Substitutions in a nanobody designed against an Asp23 family protein

Target, an Asp23 family protein from Actinocatenispora rupis (possibly one domain): MDVMTDPNVAARVLARICRLAAARVPGVAAVTSVAVDPTGVSPRPPGAAVRLDVQVDGTVSAPDAAAAVRAAVRDELARAGFRTTWVDVTVTVLGYPRPR

Starting nanobody: QVQLQESGGGSVQAGGSLRLSCVASGSVDVILHADWYRQAPGKQRELVAGITLAGGTRYGDFVKGRFTISRDNAKNTVYLQMDSLKPEDTAVYYCAAYLLLRSDSQGDYWGHGTQVTVSS

Computed backbone of the complex, before any changes:
């Protein structure tokens, strides 16, 4: 069905592509939640606000991972024709080694 | 298994019209973005039109309102309506699309092209 005529269908498709984009970022071990709130109306490009929770494996710093996830999500939404209102990324670092 | 298949090409006189279709088949869930490109012999490939999931459209400068891109999501099909055709529109027209598959993967795909010939 047409994604632009049903905001719940649009949110599901957008959440799928955001999850996949985040999962491809180096150092991201898991994407544990994604919420997308599509905004905006024709004729200008519609917007989307995105909240993601990710787990990272410690091979990349948490700030660098968050920045990479935001960039990947923004790029993926733009390829689908949506502008990004904001992207909020919460990062959990898995198994961080103890200092010696 | 996933394919883009163009159709609707052919020969017309200048001033005539053609409608191209590009069907995405296989385990395709959604066309995230689709473009039409064209390439004439000895020339570089150029963007003709593009359409996004959000419904945004773009056109090459040479189109000047003569072509219209559209999509039918239920049929996973993208169309190019070409009106007021000129001999310089003679080219092979290619469909390219960024697809979201039912398997939760995405990819860029290209069709094999359809010939459009416009005679004066």
């Amino acid at each position: 069905m047409d994604v632009m005529t049903d905001p719940n269908v649009a949110a599901r498709v957008l959440a799928r592509i955001c999850r996949l984009a985040a999962a491809r970022v180096p150092g991201v071990a898991a994407v544990t939640s994604v919420a997308v709130d599509p905004t905006g109306v024709s004729p200008r490009p519609p917007g989307a606000a995105v909240r993601l929770d990710v787990q990272v494996d410690g091979t990349v710093s948490a700030p660098d991972a968050a920045a990479a996830v935001r960039a990947a999500v923004r790029d993926e939404l733009a390829r689908a024709g949506f502008r990004t209102t904001w992207v909020d990324v919460t990062v959990t670092v898995l198994g961080y080694p103890r200092p010696r | 298994q996933v394919q883009l298949q163009e159709s609707g090409g052919g020969s017309v006189q200048a001033g005539g019209s053609l409608r191209l279709s590009c069907v995405a088949s296989g385990s395709v869930d959604v066309i995230l973005h689709a473009d039409w490109y064209r390439q004439a012999p000895g020339k570089q490939r150029e963007l003709v039109a593009g359409i996004t999931l959000a419904g945004g459209t773009r056109y090459g400068d040479f189109v000047k309102g003569r072509f219209t891109i559209s999509r039918d999501n239920a049929k996973n099909t993208v169309y190019l309506q070409m009106d007021s055709l000129k001999p310089e529109d003679t080219a092979v027209y290619y469909c390219a699309a960024y697809l979201l598959l039912r398997s939760d993967s995405q990819g860029d795909y290209w069709g094999h092209g359809t010939q459009v010939t416009v005679s004066s």

The site was largely helical. Target Val3, Ala10, Val13, Leu14, Ile17, Leu20 and Phe82 provided nonpolar surface, accompanied by Pro46, Ala80 and Gly81 and the charged Arg16, Arg24, Glu76 and Arg79.

Structures and outcomes were computed, not measured, with binding changes reflecting how a prediction model rated each interface. Numbering is sequential along each chain. All substitutions were in the nanobody, and each mutant was compared with the parent sequence, the best design so far.

Mutant 1. Leu53Phe/Ser103Pro changed a CDR2 leucine touching target Val3, Ala80 and Phe82 and a CDR3 serine without a stable partner. Predicted affinity was higher, and this became the parent sequence. Phe53 additionally reached target Ala10, Val13 and Leu14, while the Pro103 backbone hydrogen-bonded to target Arg16. Fuller nonpolar packing, a stiffer loop or both may have helped.

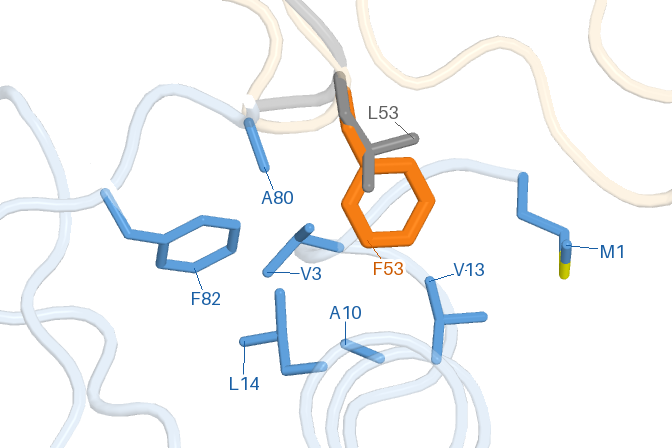
Leu53Phe (old side chain gray, new orange) among target Val3, Ala10, Val13, Leu14 and Phe82 (blue). Here and below, any dashes link polar atoms that lie close in one sampled model; the discussion ignores those that don't recur across predictions.

Mutant 2. His33Gln/Phe53Trp altered a CDR1 histidine that grazed target Arg79 and the phenylalanine on the nonpolar patch. Computed binding went up, and both substitutions were kept. Gln33 hydrogen-bonded to target Arg79, while Trp53 retained most packing partners and a backbone hydrogen bond to target Ala80. Either the new polar contact or the broader ring could have contributed.

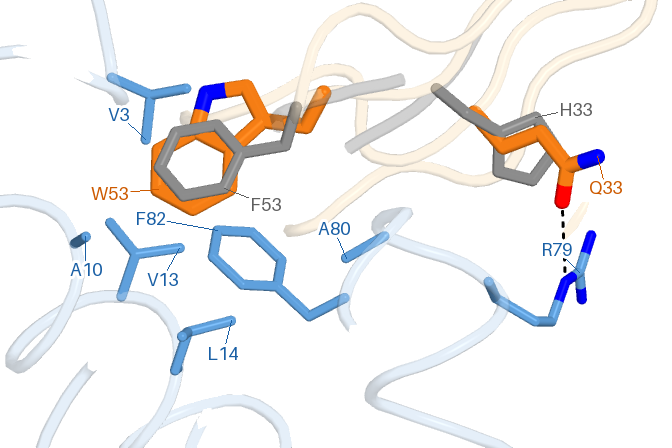
Phe53Trp and His33Gln with target Val13, Leu14, Arg79 and Phe82.

Mutant 3. Asp29Gln/Leu32Phe/Ala54Leu/Ser105Gly replaced residues that, respectively, salt-bridged target Arg16, touched Ile17, lay against Pro46, Gly81 and Phe82, and brushed Leu20. The mutant scored far below the parent sequence. It could not be placed reliably, so crowding by the larger side chains remained a conjecture.

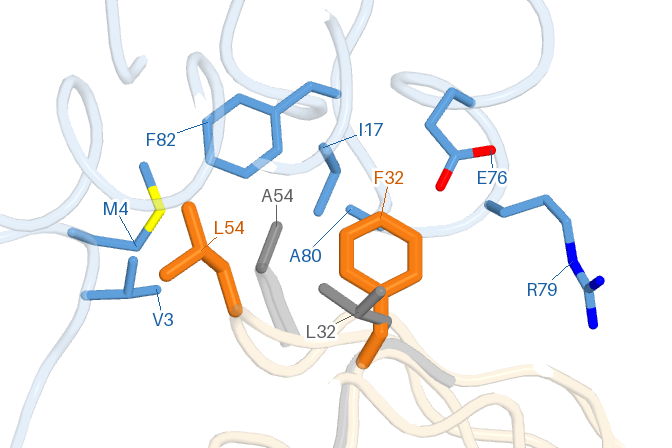
Ala54Leu and Leu32Phe, superposed on the parent pose, with target Ile17, Ala80 and Phe82.

Mutant 4. Gln106Asp/Asp108Asn changed a CDR3 glutamine contacting target Leu20 and Arg24 and an aspartate paired with target Arg79. Predicted affinity was lower. Asp106 had no stable partner, Asn108 only grazed target Arg79, and nanobody Pro103 and Asp104 lost their bonds to target Arg16. These polar losses apparently outweighed added packing by nanobody Leu32 and Trp53.

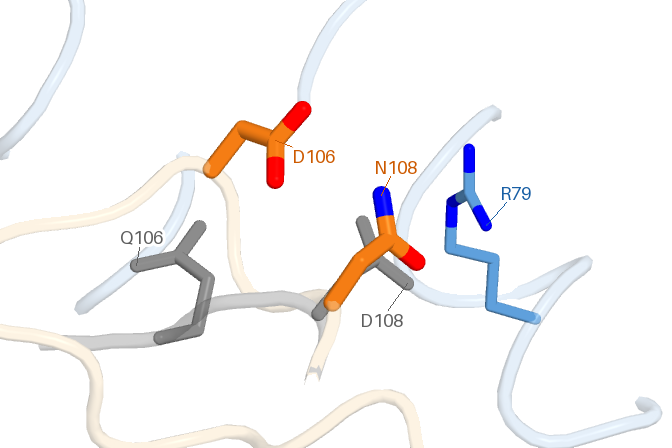
Gln106Asp and Asp108Asn with target Arg79, the parent superposed on the mutant pose.

Mutant 5. Gln33Val/Thr52Leu exchanged the glutamine bonded to target Arg79 and a CDR2 threonine resting on target Ala80 and Gly81. Computed binding went down sharply, and no dependable arrangement emerged. Valine lacks a hydrogen-bonding side chain, and leucine may have fitted poorly against the target backbone.

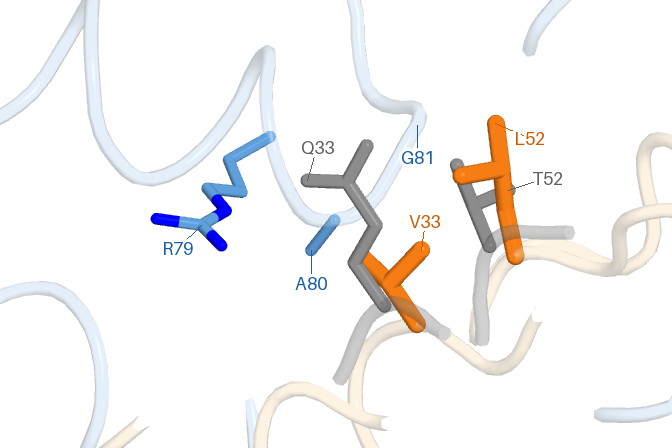
Thr52Leu and Gln33Val with target Arg79, Ala80 and Gly81.

Mutant 6. Asp29Tyr/Gly56Tyr/Tyr98Ile/Leu101Tyr changed two partners of target Arg16 (Asp29 and Leu101), a glycine without lasting contacts, and a tyrosine touching target Glu76 and Arg79. The set was expected to reduce affinity greatly. The complex was too uncertain to interpret, although removing a charge and a hydrogen-bonding hydroxyl plausibly contributed.

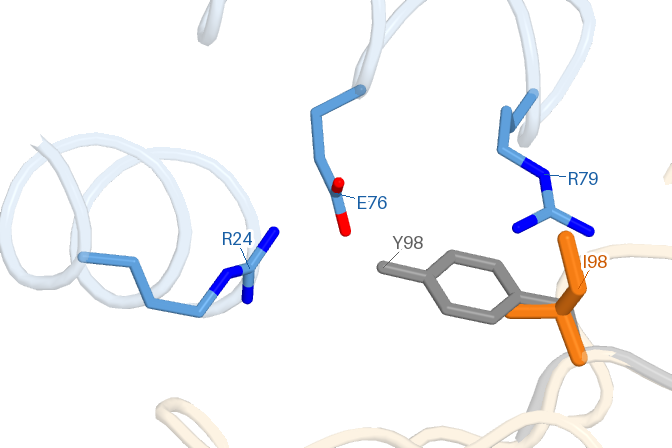
Tyr98Ile, superposed on the parent pose, with target Arg24, Glu76 and Arg79.

Mutant 7. Ala54Leu/Tyr98Phe enlarged the alanine beside target Pro46, Gly81 and Phe82 and removed the hydroxyl from the tyrosine bonded to target Glu76. Predicted affinity was far lower, with no trustworthy placement. Crowding against the target loops, the missing hydrogen bond or both could have been responsible.

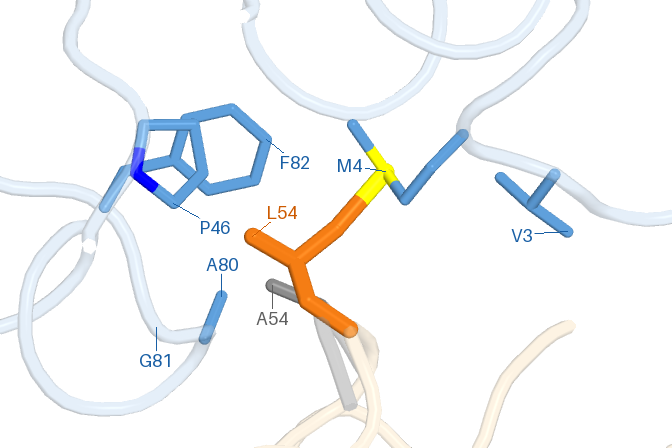
Ala54Leu with target Pro46, Gly81 and Phe82.

Mutant 8. Thr52Leu/Ala54Val/Leu100Met/Asp104Ser altered two CDR2 residues adjoining target Gly81, a leucine lying on target Arg16 and Ile17, and an aspartate paired with that arginine. This mutant scored far below the parent sequence. Its contacts were unresolved, but extra CDR2 bulk and the lost charge were possible causes.

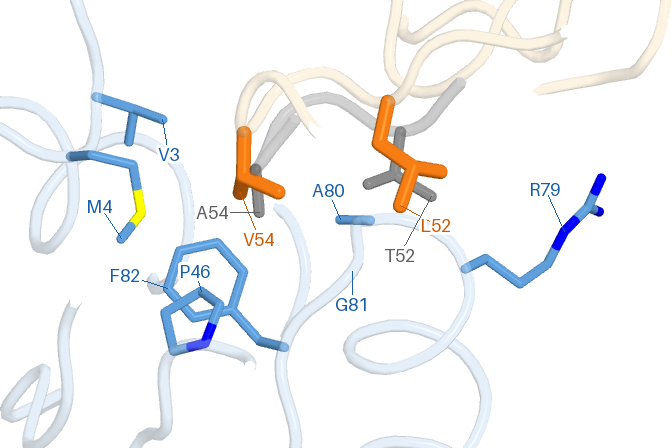
Ala54Val and Thr52Leu with target Pro46, Ala80, Gly81 and Phe82.

Mutant 9. Gln33Glu/Tyr98Arg/Arg102Pro/Gln106Asp replaced the hydrogen-bond partners of target Arg79, Glu76 and Arg24, along with an unengaged CDR3 arginine. Computed binding went up, and all four were carried forward. Glu33, Arg98 and Asp106 formed salt bridges with target Arg79, Glu76 and Arg24, respectively, and Pro102 brushed target Arg16. Charge matching probably outweighed both the proximity of nanobody Arg98 to the like-charged target Arg79 and the loss of nanobody Asp108's bridge. Asp106 had found no partner in mutant 4, suggesting that its role depended on its neighbors.

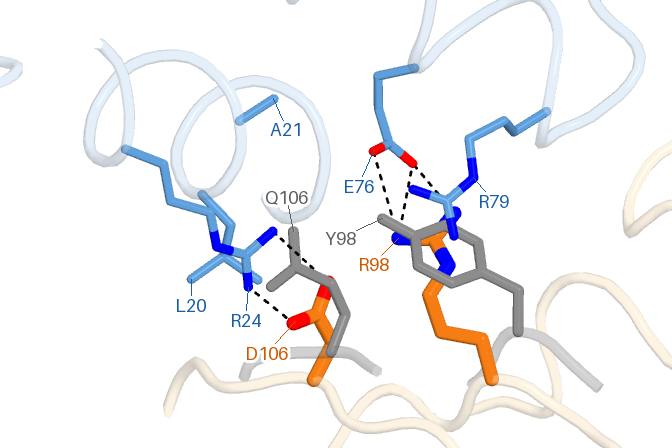
Tyr98Arg and Gln106Asp with target Leu20, Arg24, Glu76 and Arg79.

Mutant 10. Thr52Ile/Pro103Gly changed the threonine on target Ala80 and Gly81 and the proline whose backbone bonded to target Arg16. The pair was expected to reduce affinity substantially. Ile52 kept the same partners, but the backbone bonds from nanobody positions 53 and 103 to target Ala80 and Arg16 disappeared. Isoleucine may have shifted CDR2, and glycine may have loosened CDR3.

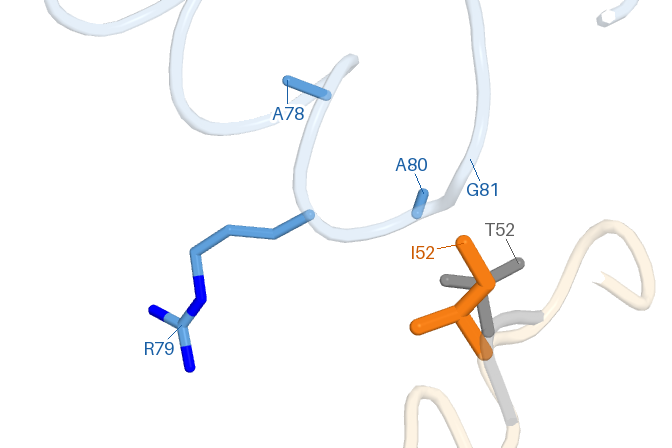
Thr52Ile with target Arg79, Ala80 and Gly81.

Mutant 11. Asp29Tyr/Ala54Tyr/Asp104Glu/Asp106Lys replaced both aspartates bridging target Arg16, the one bridging target Arg24, and the alanine beside target Pro46. Computed binding went down steeply, leaving the orientation uncertain. Lysine could have repelled target Arg24, and Tyr54 may have lacked room.

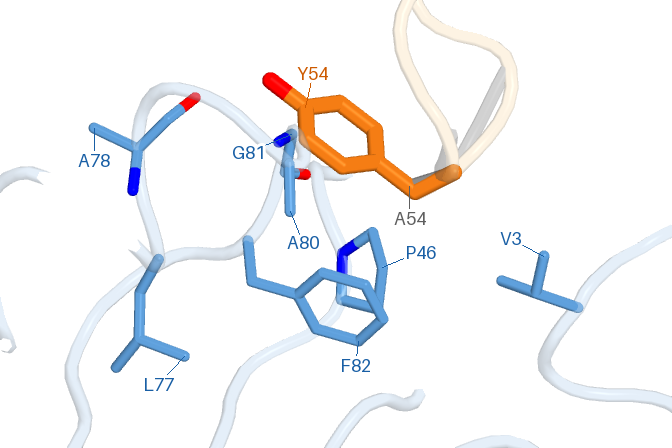
Ala54Tyr, superposed on the parent pose, with target Pro46, Gly81 and Phe82.

Mutant 12. Asp29Tyr/Ala54Ser changed the CDR1 aspartate paired with target Arg16 and the alanine against the target loops. Predicted affinity was much lower, and no reliable complex was obtained. Because serine adds little bulk, the lost charge or new polarity at position 54 seemed likelier causes than crowding.

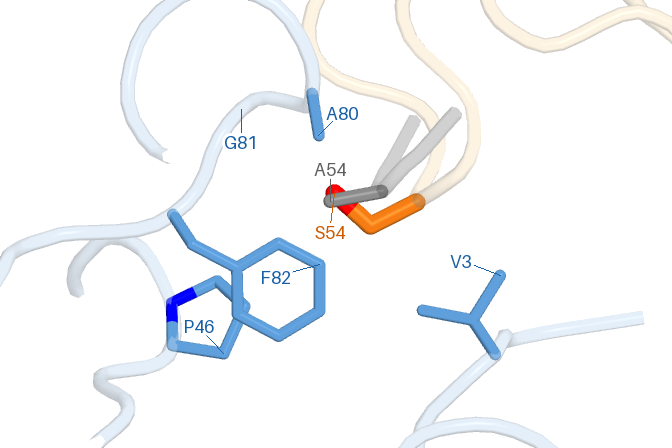
Ala54Ser, superposed on the parent pose, with target Pro46, Gly81 and Phe82.

Mutant 13. Ala54Ser/Leu100Val/Pro102Leu/Asp106Asn altered the same alanine, the leucine on target Arg16 and Ile17, the proline grazing that arginine, and the aspartate bridging target Arg24. It scored far below the parent sequence. Ser54 gained a hydrogen bond to the target Gly81 backbone, but Val100 and Leu102 made only marginal contact, and Asn106 formed hydrogen bonds instead of a salt bridge. Weaker CDR3 packing and charge pairing may have dominated.

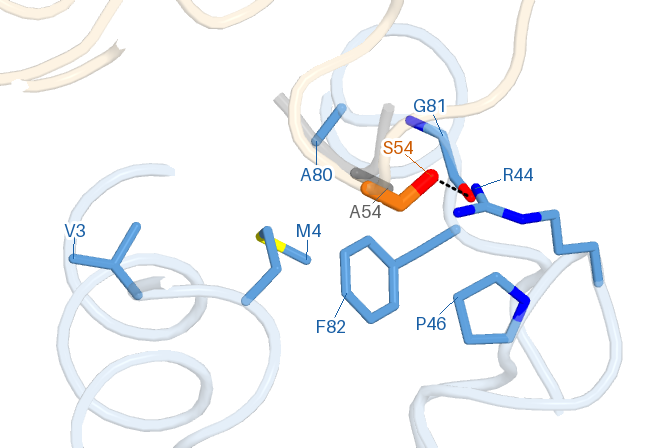
Ala54Ser with target Pro46, Ala80, Gly81 and Phe82.

Mutant 14. Leu32Ile/Leu101Phe replaced one leucine touching target Ile17 and another whose backbone bonded to target Arg16. Computed binding went down markedly. Ile32 lay instead against target Glu76, Arg79 and Ala80, and nanobody positions 101, 103 and 104 all lost their bonds to target Arg16. Release of this arginine probably mattered, though neither substitution was tested alone.

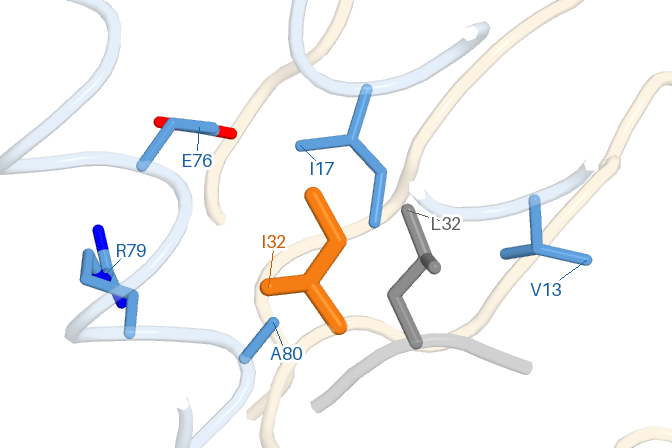
Leu32Ile with target Ile17, Glu76, Arg79 and Ala80.

Mutant 15. Glu33Asp/Leu100Pro shortened the acid paired with target Arg79 and replaced the leucine on target Arg16 and Ile17. Together they were expected to reduce affinity greatly. The nanobody's position was indeterminate; aspartate may have lacked reach, or proline may have distorted CDR3.

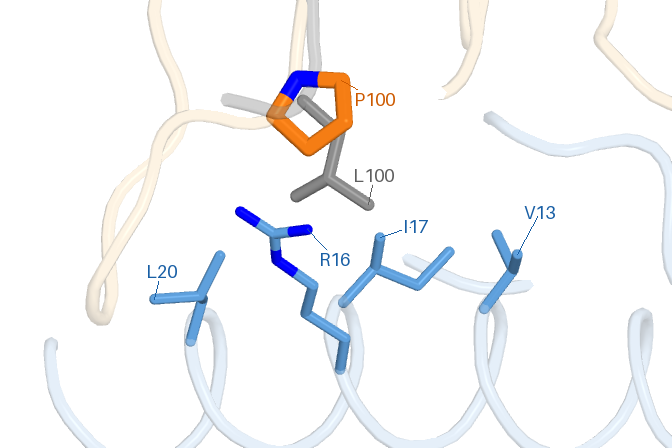
Leu100Pro with target Val13, Arg16, Ile17 and Leu20.

Mutant 16. Leu100Tyr/Ser105Tyr changed that same leucine and a serine lightly touching target Leu20. Predicted affinity was far lower. Tyr100 contacted target Ile17 and Leu20 and hydrogen-bonded to target Glu76, while Tyr105 skimmed target Arg16. Nanobody Val30 and Asp106 lost packing against target Val13 and Leu20, respectively, and Asp106 approached the like-charged target Glu76. The rings may have displaced neighboring contacts.

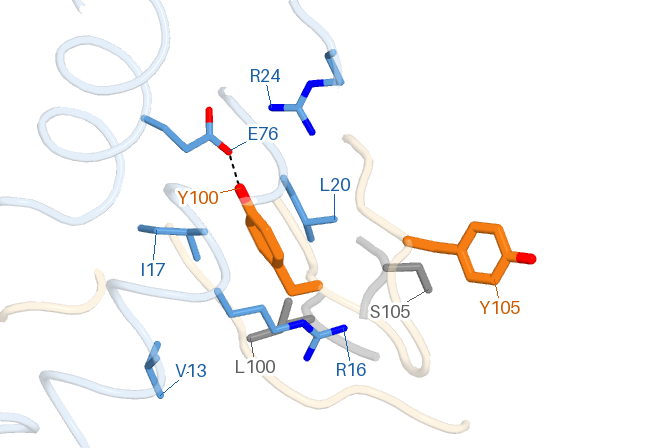
Leu100Tyr and Ser105Tyr with target Arg16, Ile17, Leu20 and Glu76.

Mutant 9 was the best design and scored far above the starting nanobody. It carried His33Glu/Leu53Trp/Tyr98Arg/Arg102Pro/Ser103Pro/Gln106Asp, and its interface was predicted with confidence.

Final sequence: QVQLQESGGGSVQAGGSLRLSCVASGSVDVILEADWYRQAPGKQRELVAGITWAGGTRYGDFVKGRFTISRDNAKNTVYLQMDSLKPEDTAVYYCAARLLLPPDSDGDYWGHGTQVTVSS

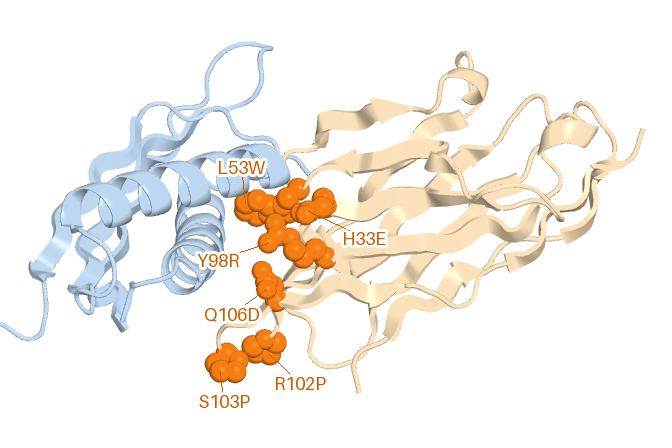
The final complex, with the target pale blue, the nanobody pale orange and side chains differing from the start as orange spheres.

No substitution was tested alone, so preferences at single positions remained inferences. The predictions favored a large aromatic at nanobody position 53, covering target Val3, Ala10, Val13, Leu14 and Phe82. It was flanked by small Thr52 and Ala54, with the CDR2 backbone bonded to target Ala80. They also favored complementary charges: nanobody Asp29 and Asp104 for target Arg16, Glu33 for target Arg79, Asp106 for target Arg24, and Arg98 for target Glu76. Nanobody Leu32 and Leu100 covered target Ile17, and a proline-containing CDR3 held target Arg16 through its backbone. Changes to avoid, at least in the combinations modelled, were enlarging nanobody positions 52 or 54, replacing the leucines at 32, 100 or 101, and disturbing the bonds around target Arg16.